The target is a knottin scorpion toxin-like domain-containing protein from Triticinae, or possibly one domain of it.

Target sequence: MESKAILLCLMLILQLGNSIHVEQCRQEASFTSPNCTKATCQSACQKSWGDDVLHVVCRITGITLETCYCIVCA

Starting antibody Fv, numbered sequentially along each chain: VH: EVQLVQSGAEVKKPGSSVKVSCKASGYTFTDYTMNWVRQAPGQGLEWMGEIYTEDDIAFYAQKFQGRVTITADKSTSTAYMELSSLRSEDTAVYYCARDPTEERYSDAMGYWGQGTTVTVSS VL: DIQMTQSPSSLSASVGDRVTITCRISENIELMLAWYQQKPGKAPKLLIYAASILADGVPSRFSGSGSGTDFTLTISSLQPEDFATYYCQHYEIFSYTFGQGTKLEIK

Predicted structure:
């Protein structure tokens, strides 16, 4: 009786622990060029970070310059 | 034309939750993030969080972490913001907002919903 | 934690005046700054993004300048419809912050 309840609680705690696993996400600069597109930024980020790439973003960071950022989550 | 249409005003009691909707039209919903911003009466603007609608992954301002949940429904092009454990300080107008340009990704907020007034009172 | 300070908090000016509003940020944010106009009872309206790029449909009397930590919004010749509150905003993934606002009153 008690061991089944303890086992069920441990299983729920393990599930909650797995569900609570916090992805560590960060922004990484990849390249700067006059023309950053979703396609070129995606390609560069995947070469560097593989499947850890969640998203990519091109930002205007200078006069006529754009920087590709990789959103990387472990 | 890009439009963001929000759900109607709400009156809530302390300790309850509110869920505000934002229906998008005039663009490909999954190509852009959706932001949520609030404004208390007579106060400035406060960013609450954003959702990457393609991946259904949300990020929150530290102040709201643990109380806010932002979700999206791709089939209806609708984003949602739910705020729990409401307090009188949560009385505000709540806005959804999207990036201004389709050619470049930017996190500035060029398109805004009309706002949803949430009043928290006893 | 990024700190943002707008100056002034409020000002009064006459139609035709040149008005300057500043935003100072505690960290170098490059060009990742936007300016918004908000009239009472309305959603904010984007004026400027990337520090100096005019949003579509914004009158050319509005301009933005600066980079890094010090940014300026200028209205070259104030019009009656420019009565509003103005906000600067730093935008960076995971860290979005608005300035406290500048209320512009027209005499």
């Amino acid at each position: 009786m008690e061991s089944k309840a303890i086992l069920l609680c441990l299983m729920l705690i393990l599930q909650l622990g797995n569900s609570i696993h916090v992805e560590q996400c960060r922004q990484e600069a990849s390249f700067t060029s006059p023309n950053c597109t979703k396609a070129t930024c995606q390609s560069a980020c995947q070469k560097s970070w593989g499947d850890d790439v969640l998203h990519v973003v091109c930002r205007i960071t200078g006069i006529t310059l754009e920087t590709c950022y990789c959103i990387v989550c472990a | 034309e890009v439009q963001l249409v929000q759900s109607g005003a709400e009156v809530k009691k302390p300790g309850s939750s509110v869920k505000v909707s934002c229906k998008a039209s005039g663009y490909t919903f999954t190509d852009y993030t959706m932001n949520w911003v609030r404004q208390a009466p007579g106060q400035g603007l406060e960013w609450m969080g954003e959702i990457y609608t393609e991946d259904d992954i949300a990020f929150y301002a530290q102040k709201f972490q643990g109380r806010v949940t932002i979700t999206a429904d791709k089939s209806t092009s609708t984003a949602y913001m739910e705020l729990s454990s409401l307090r009188s300080e949560d009385t505000a107008v709540y806005y959804c907002a999207r990036d201004p340009t389709e050619e470049r990704y930017s996190d500035a907020m060029g398109y805004w919903g009309q706002g949803t007034t949430v009043t928290v009172s006893s | 934690d990024i700190q943002m300070t707008q100056s002034p908090s409020s000002l009064s000016a006459s139609v035709g005046d040149r008005v300057t509003i500043t935003c100072r940020i505690s960290e170098n944010i490059e060009l990742m700054l936007a300016w918004y106009q908000q009239k009472p009872g309305k959603a904010p309206k984007l004026l400027i993004y990337a520090a100096s790029i005019l949003a579509d449909g914004v009158p050319s009397r509005f301009s933005g300048s600066g980079s890094g930590t010090d940014f300026t919004l200028t209205i070259s010749s104030l019009q009656p419809e420019d009565f509003a509150t103005y906000y600067c905003q730093h935008y960076e993934i995971f860290s979005y912050t608005f300035g406290q606002g500048t209320k512009l009153e027209i005499k």

All structures and binding effects described here are predicted by computation, and none has been measured.

The first candidate makes two changes in CDR-H2, heavy Y52N and F59V. Heavy Tyr52 rests against the target's His55, and heavy Phe59 against its Cys25 and Leu54. The pair underperforms the starting design in silico and yields no reliable pose. Shrinking two aromatic side chains at once probably leaves too little surface to cover these strand residues.

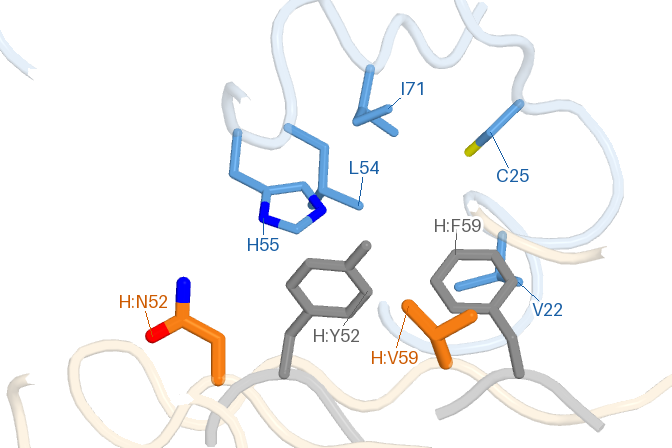
Heavy Y52N and F59V near target Cys25, Leu54 and His55, with old side chains in gray, new ones in orange and target residues in blue. The close-ups each come from a single predicted structure, whose polar contacts are dashed; some don't hold up in repeat predictions, and the text doesn't count them.

Heavy D55R and I57K alter the same loop, where both original residues touch the target's Leu54. This candidate outperforms the start in silico and becomes the working design. The antibody shifts, and both new side chains form salt bridges with target Glu23 while still touching Leu54. Heavy Arg55 also hydrogen-bonds to the target backbone at Val53, and heavy Tyr52 now reaches Leu54, though some packing by heavy Arg104 and light Leu31 is lost. Long, positive side chains seem suited to a hydrophobic spot with acidic neighbors.

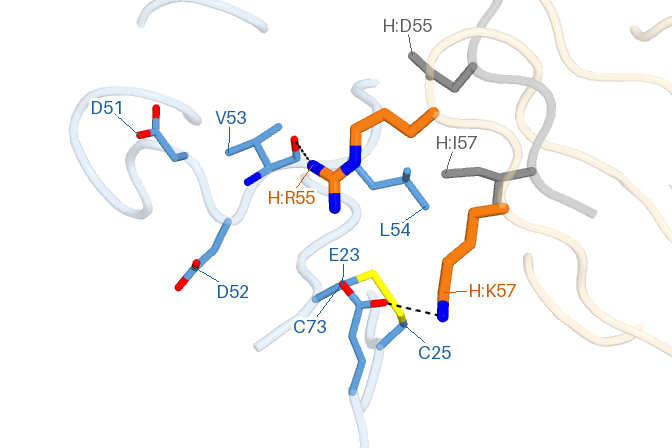
Heavy D55R and I57K with target Glu23, Asp51, Val53 and Leu54.

Light I93L swaps one isomer for another in CDR-L3, where the isoleucine lies against target Gln27 and Ile71. In silico the result is about even, so the working design keeps isoleucine. Leucine finds no lasting contact, and light Leu31 and Ala50 lose their hold on target Thr61 and Ile60. The contacts do not explain why this costs so little.

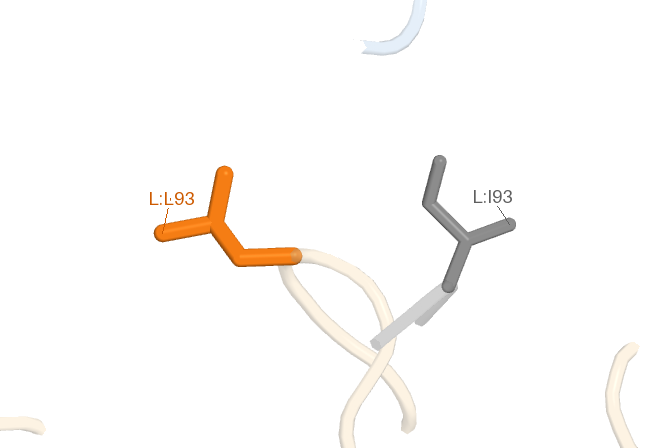
Light I93L, with the earlier binder laid onto the new pose and no target residue close enough to draw.

Next come heavy F29D in CDR-H1 and S106T in CDR-H3. Phe29 has no stable contact with the target, and Ser106 only grazes its Cys58. Together the changes outperform the working design in silico, and both are kept. Heavy Asp29 forms a salt bridge with Lys38 on the target's helix, heavy Asp31 gains a hydrogen bond to target His55, and Thr106 brushes target Val57 and Cys58. The new charge pair is a plausible reason, although neither change is tested alone.

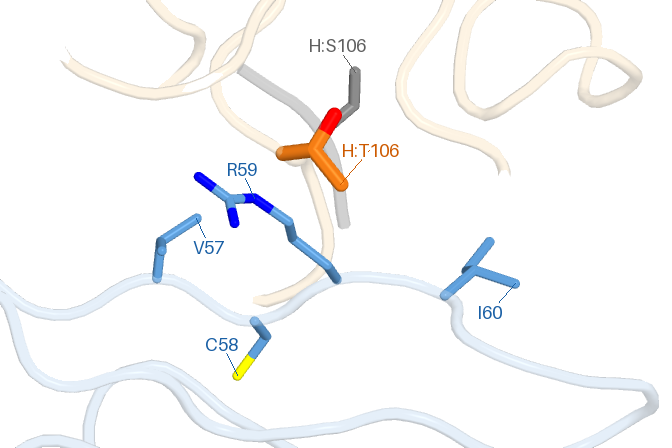
Heavy S106T beside target Val57, Cys58, Arg59 and Ile60.

Heavy Y52N returns, now with heavy R55T. At this point Tyr52 covers target Leu54 and His55, while Arg55 touches Leu54 and hydrogen-bonds to the target backbone at Asp51 and Val53. The candidate underperforms by a wide margin in silico. No dependable pose emerges, perhaps because two short polar residues can supply neither the ring's surface nor the arginine's reach.

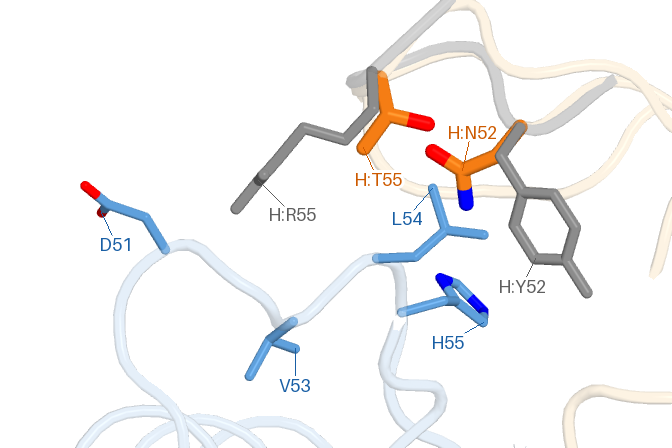
Heavy Y52N and R55T laid onto the earlier pose, near target Asp51, Val53, Leu54 and His55.

Heavy E103Q and D107S remove two negative charges from CDR-H3. Glu103 just skims target Cys58, whereas Asp107 has a salt bridge with target Arg59. In silico, this version underperforms. Gln103 makes no steady contact, and Ser107 offers Arg59 a hydrogen bond, which is probably a poor substitute for an opposite charge.

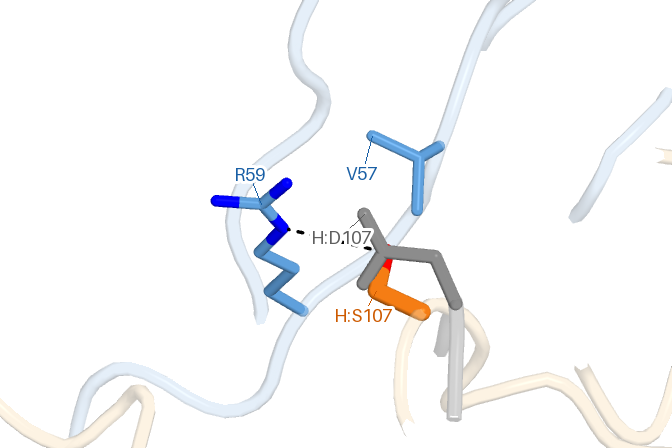
Heavy D107S with target Val57 and Arg59.

The following candidate combines heavy Y52E with light A50I in CDR-L2. The tyrosine sits on target Leu54 and His55, and the alanine on target Ile60. The combination badly underperforms in silico, with no trustworthy pose. A carboxylate may be unwelcome against leucine, or the larger isoleucine may crowd its neighbors.

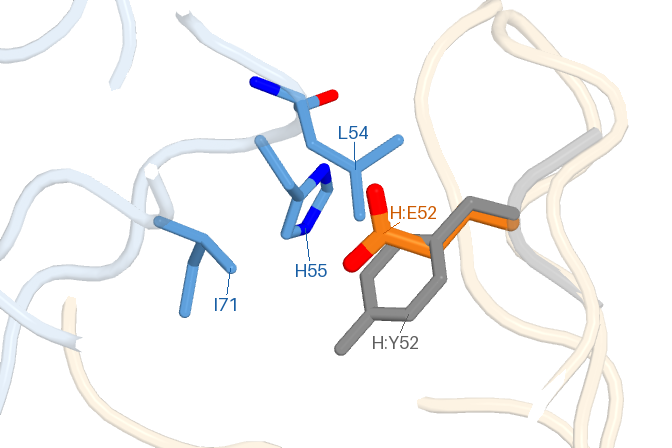
Heavy Y52E laid onto the earlier pose, near target Leu54, His55 and Ile71.

Heavy D99S and light F94E change the third CDR of each chain. Asp99 is at the fringe of target His55, and Phe94 lies against target Cys25 and Ile71. The pair underperforms in silico. Neither replacement holds a contact, heavy Asp31 loses target Lys38 and His55, and light Ile93 loses target Gln27. Putting a charge where a ring covered nonpolar side chains is the likelier culprit.

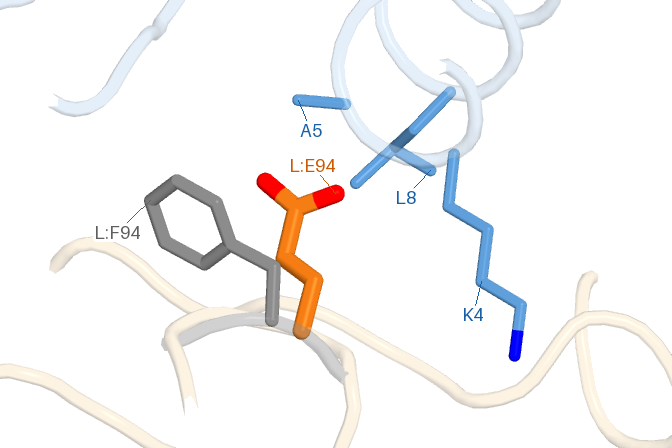
Light F94E, with the earlier binder laid onto the new pose, near target Lys4, Ala5 and Leu8.

Heavy Y52W enlarges the ring on target Leu54 and His55, while heavy F59S removes the ring on target Cys25 and Leu54. This candidate underperforms the working design in silico. Tryptophan keeps the tyrosine's contacts, but serine makes no lasting ones, and heavy Arg55 loses its bond to the target backbone at Asp51. As with valine earlier, a small residue at heavy 59 may leave a hydrophobic patch uncovered.

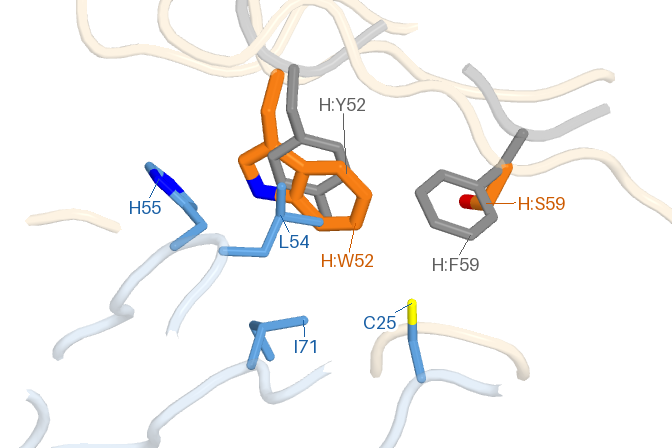
Heavy Y52W and F59S with target Cys25, Leu54, His55 and Ile71.

Heavy R55D and K57I restore the starting residues at these positions. Arg55 currently binds the target backbone at Asp51 and Val53, Lys57 pairs with target Glu23, and both touch Leu54. The reversal underperforms in silico. The antibody shifts, Ile57 retains only Leu54, and Asp55 merely grazes Leu54 and His55. Heavy Asp29 also loses its salt bridge to target Lys38, suggesting that the basic pair helps position CDR-H1 too.

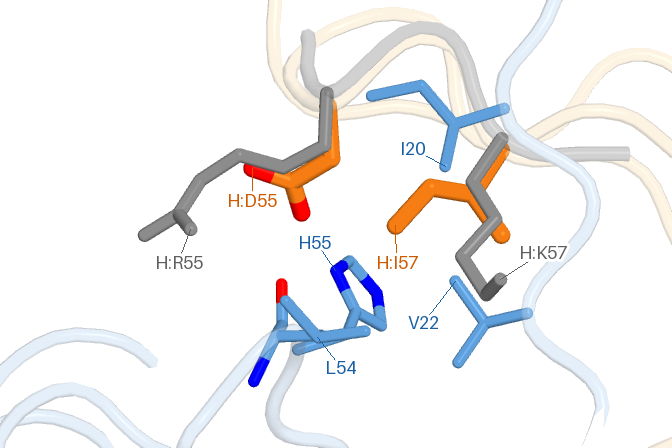
Heavy R55D and K57I, with the earlier binder laid onto the new pose, near target Val22, Leu54 and His55.

Heavy Y52F and light A50F put phenylalanine in place of the tyrosine on target Leu54 and His55 and the alanine on target Ile60. In silico, the two underperform together. Phe52 preserves its packing, Phe50 reaches target Arg59 as well as Ile60, and heavy Glu103 gains a backbone hydrogen bond with target Lys38. Heavy Asp31, however, loses its bond to His55, and light Leu31 leaves target Thr61. These mixed effects offer no clear explanation.

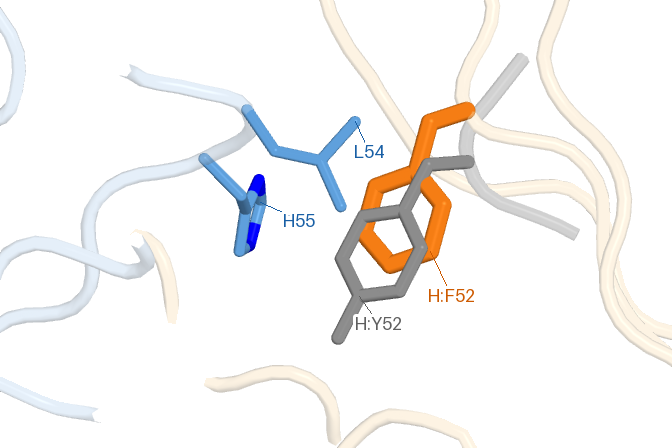
Heavy Y52F with target Leu54 and His55.

Heavy T33V and light Y91F each make a side chain less polar. Thr33 has no consistent target contact, and Tyr91 only brushes target Arg59. The candidate outperforms in silico and takes over as the working design. Val33 lightly touches target His55, while Phe91 settles against Arg59. Shedding hydroxyl groups may make these positions easier to bury, though the credit cannot be divided between them.

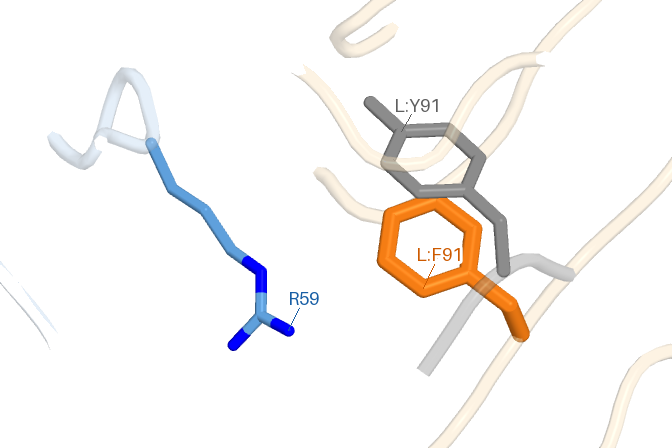
Light Y91F with target Arg59.

Heavy Y52L is then paired with light L31D in CDR-L1. Tyr52 now spans target Leu54, His55 and Ile71, and Leu31 touches target Thr61. This pairing underperforms severely in silico and gives no convincing pose. Leucine may be unable to stand in for a broad, flat ring, and aspartate may disrupt a nonpolar contact.

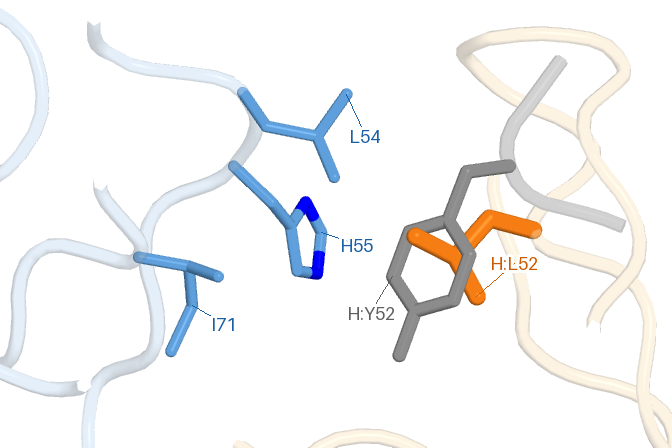
Heavy Y52L near target Leu54, His55 and Ile71.

Heavy E103G and A108V both fall in CDR-H3. Glu103 skims target Thr37 and Lys38, and Ala108 has no regular partner on the target. The candidate performs about the same in silico, and the working design stays as it is. Neither new residue holds a contact. Glu103's side chain thus seems dispensable, which points toward D107S as the costly half of the earlier E103Q pairing.

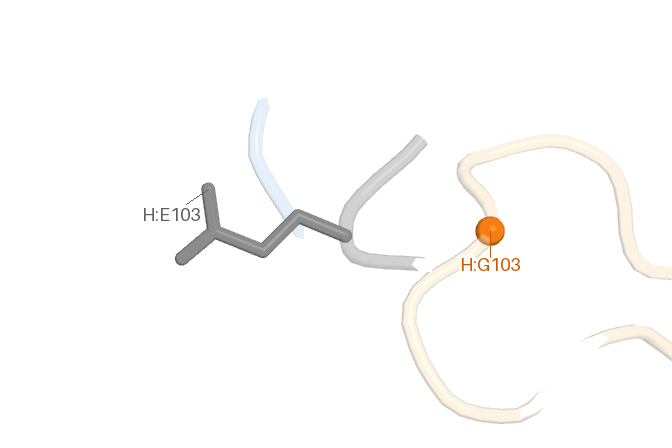
Heavy E103G, with the earlier binder laid onto the new pose and no target residue near enough to show.

Heavy R55N shortens the residue that touches target Leu54 and binds the backbone at Asp51 and Val53, while light I93Y enlarges the one on target Gln27 and Ile71. In silico, the candidate underperforms by a long way. Asn55 still touches Leu54 but bonds to its backbone instead. Tyr93 keeps Gln27 and trades Ile71 for packing and a hydrogen bond with target Arg59. Light Phe91 loses Arg59, heavy Tyr52 loses Ile71, and heavy Asp31 loses its bond to His55. The new bonds apparently cannot make up for those displaced.

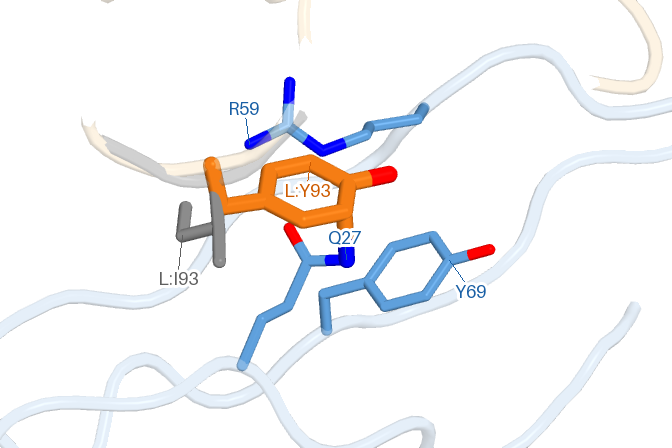
Light I93Y, with the earlier binder laid onto the new pose, near target Gln27, Arg59 and Tyr69.

Heavy Y52T and R104H replace the ring on target Leu54, His55 and Ile71 and the arginine that forms a salt bridge with target Glu66. The result sharply underperforms in silico. Thr52 keeps Leu54 and His55 and hydrogen-bonds to the latter, but misses Ile71. His104 hydrogen-bonds to Glu66 and the target backbone at Cys36. Light Phe94 gains Leu54, while heavy Asp31 loses its bond to His55. The lost ring and salt bridge probably outweigh the additions.

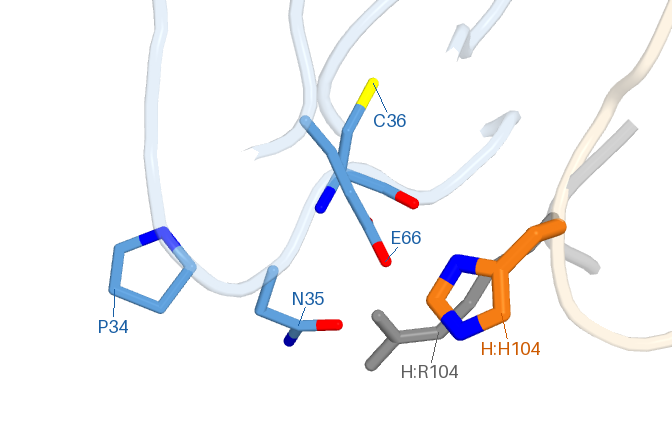
Heavy R104H with target Pro34, Asn35, Cys36 and Glu66.

Heavy Y105S trims a large CDR-H3 side chain that makes only glancing contact with target Val57 and Cys58. This single change outperforms the working design in silico and is kept. The backbone of Ser105 now hydrogen-bonds to that of Cys58, while heavy Arg104 loses its packing on target Glu66 but retains the salt bridge. Removing the ring likely lets the loop approach the target's strand.

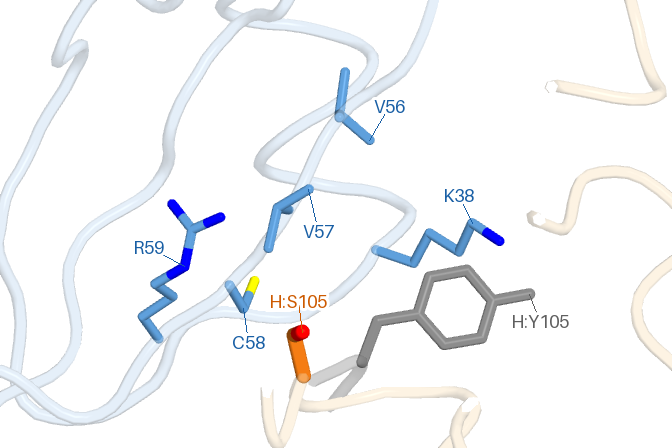
Heavy Y105S with target Lys38, Val57, Cys58 and Arg59.

That candidate is the best overall, carrying heavy F29D, T33V, D55R, I57K, Y105S and S106T along with light Y91F. It far outperforms the starting design in silico, although its predicted interface is only moderately confident.

Final sequence: VH: EVQLVQSGAEVKKPGSSVKVSCKASGYTDTDYVMNWVRQAPGQGLEWMGEIYTERDKAFYAQKFQGRVTITADKSTSTAYMELSSLRSEDTAVYYCARDPTEERSTDAMGYWGQGTTVTVSS VL: DIQMTQSPSSLSASVGDRVTITCRISENIELMLAWYQQKPGKAPKLLIYAASILADGVPSRFSGSGSGTDFTLTISSLQPEDFATYYCQHFEIFSYTFGQGTKLEIK

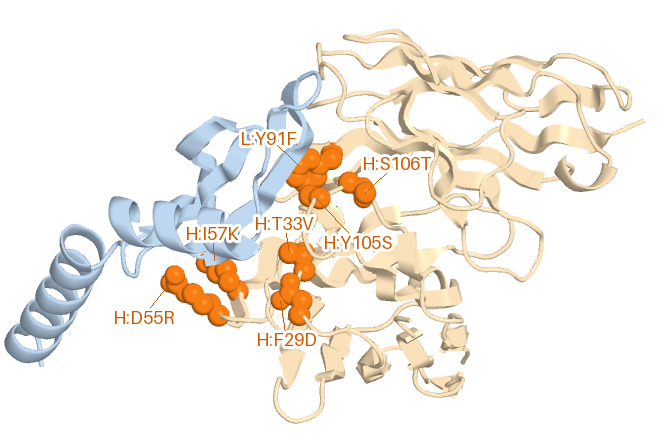
The final complex, with the target in pale blue, the binder in pale orange and side chains that differ from the start as orange spheres.

The predictions favor a binder that covers the target's nonpolar strand residues with rings: heavy Tyr52 on Leu54, His55 and Ile71, heavy Phe59 on Cys25 and Leu54, and light Phe94 on Cys25, Arg26 and Ile71, with light Ile93 alongside. Every candidate that replaces one of these rings fares worse, though each carries a second change.

Around that patch, the predictions favor matched charges. Heavy Lys57 pairs with target Glu23, and heavy Arg55 reaches the backbone at Asp51 and Val53. Heavy Asp29 meets target Lys38, heavy Arg104 meets Glu66, and heavy Asp107 meets Arg59, against which light Phe91 also packs. At heavy 105, a small serine is preferred to tyrosine, apparently because it lets the backbone bond to target Cys58.

The changes to avoid, on this computed evidence, are shrinking the rings, putting acids on nonpolar contacts, shortening heavy Arg55 and trading salt bridges for neutral hydrogen bonds.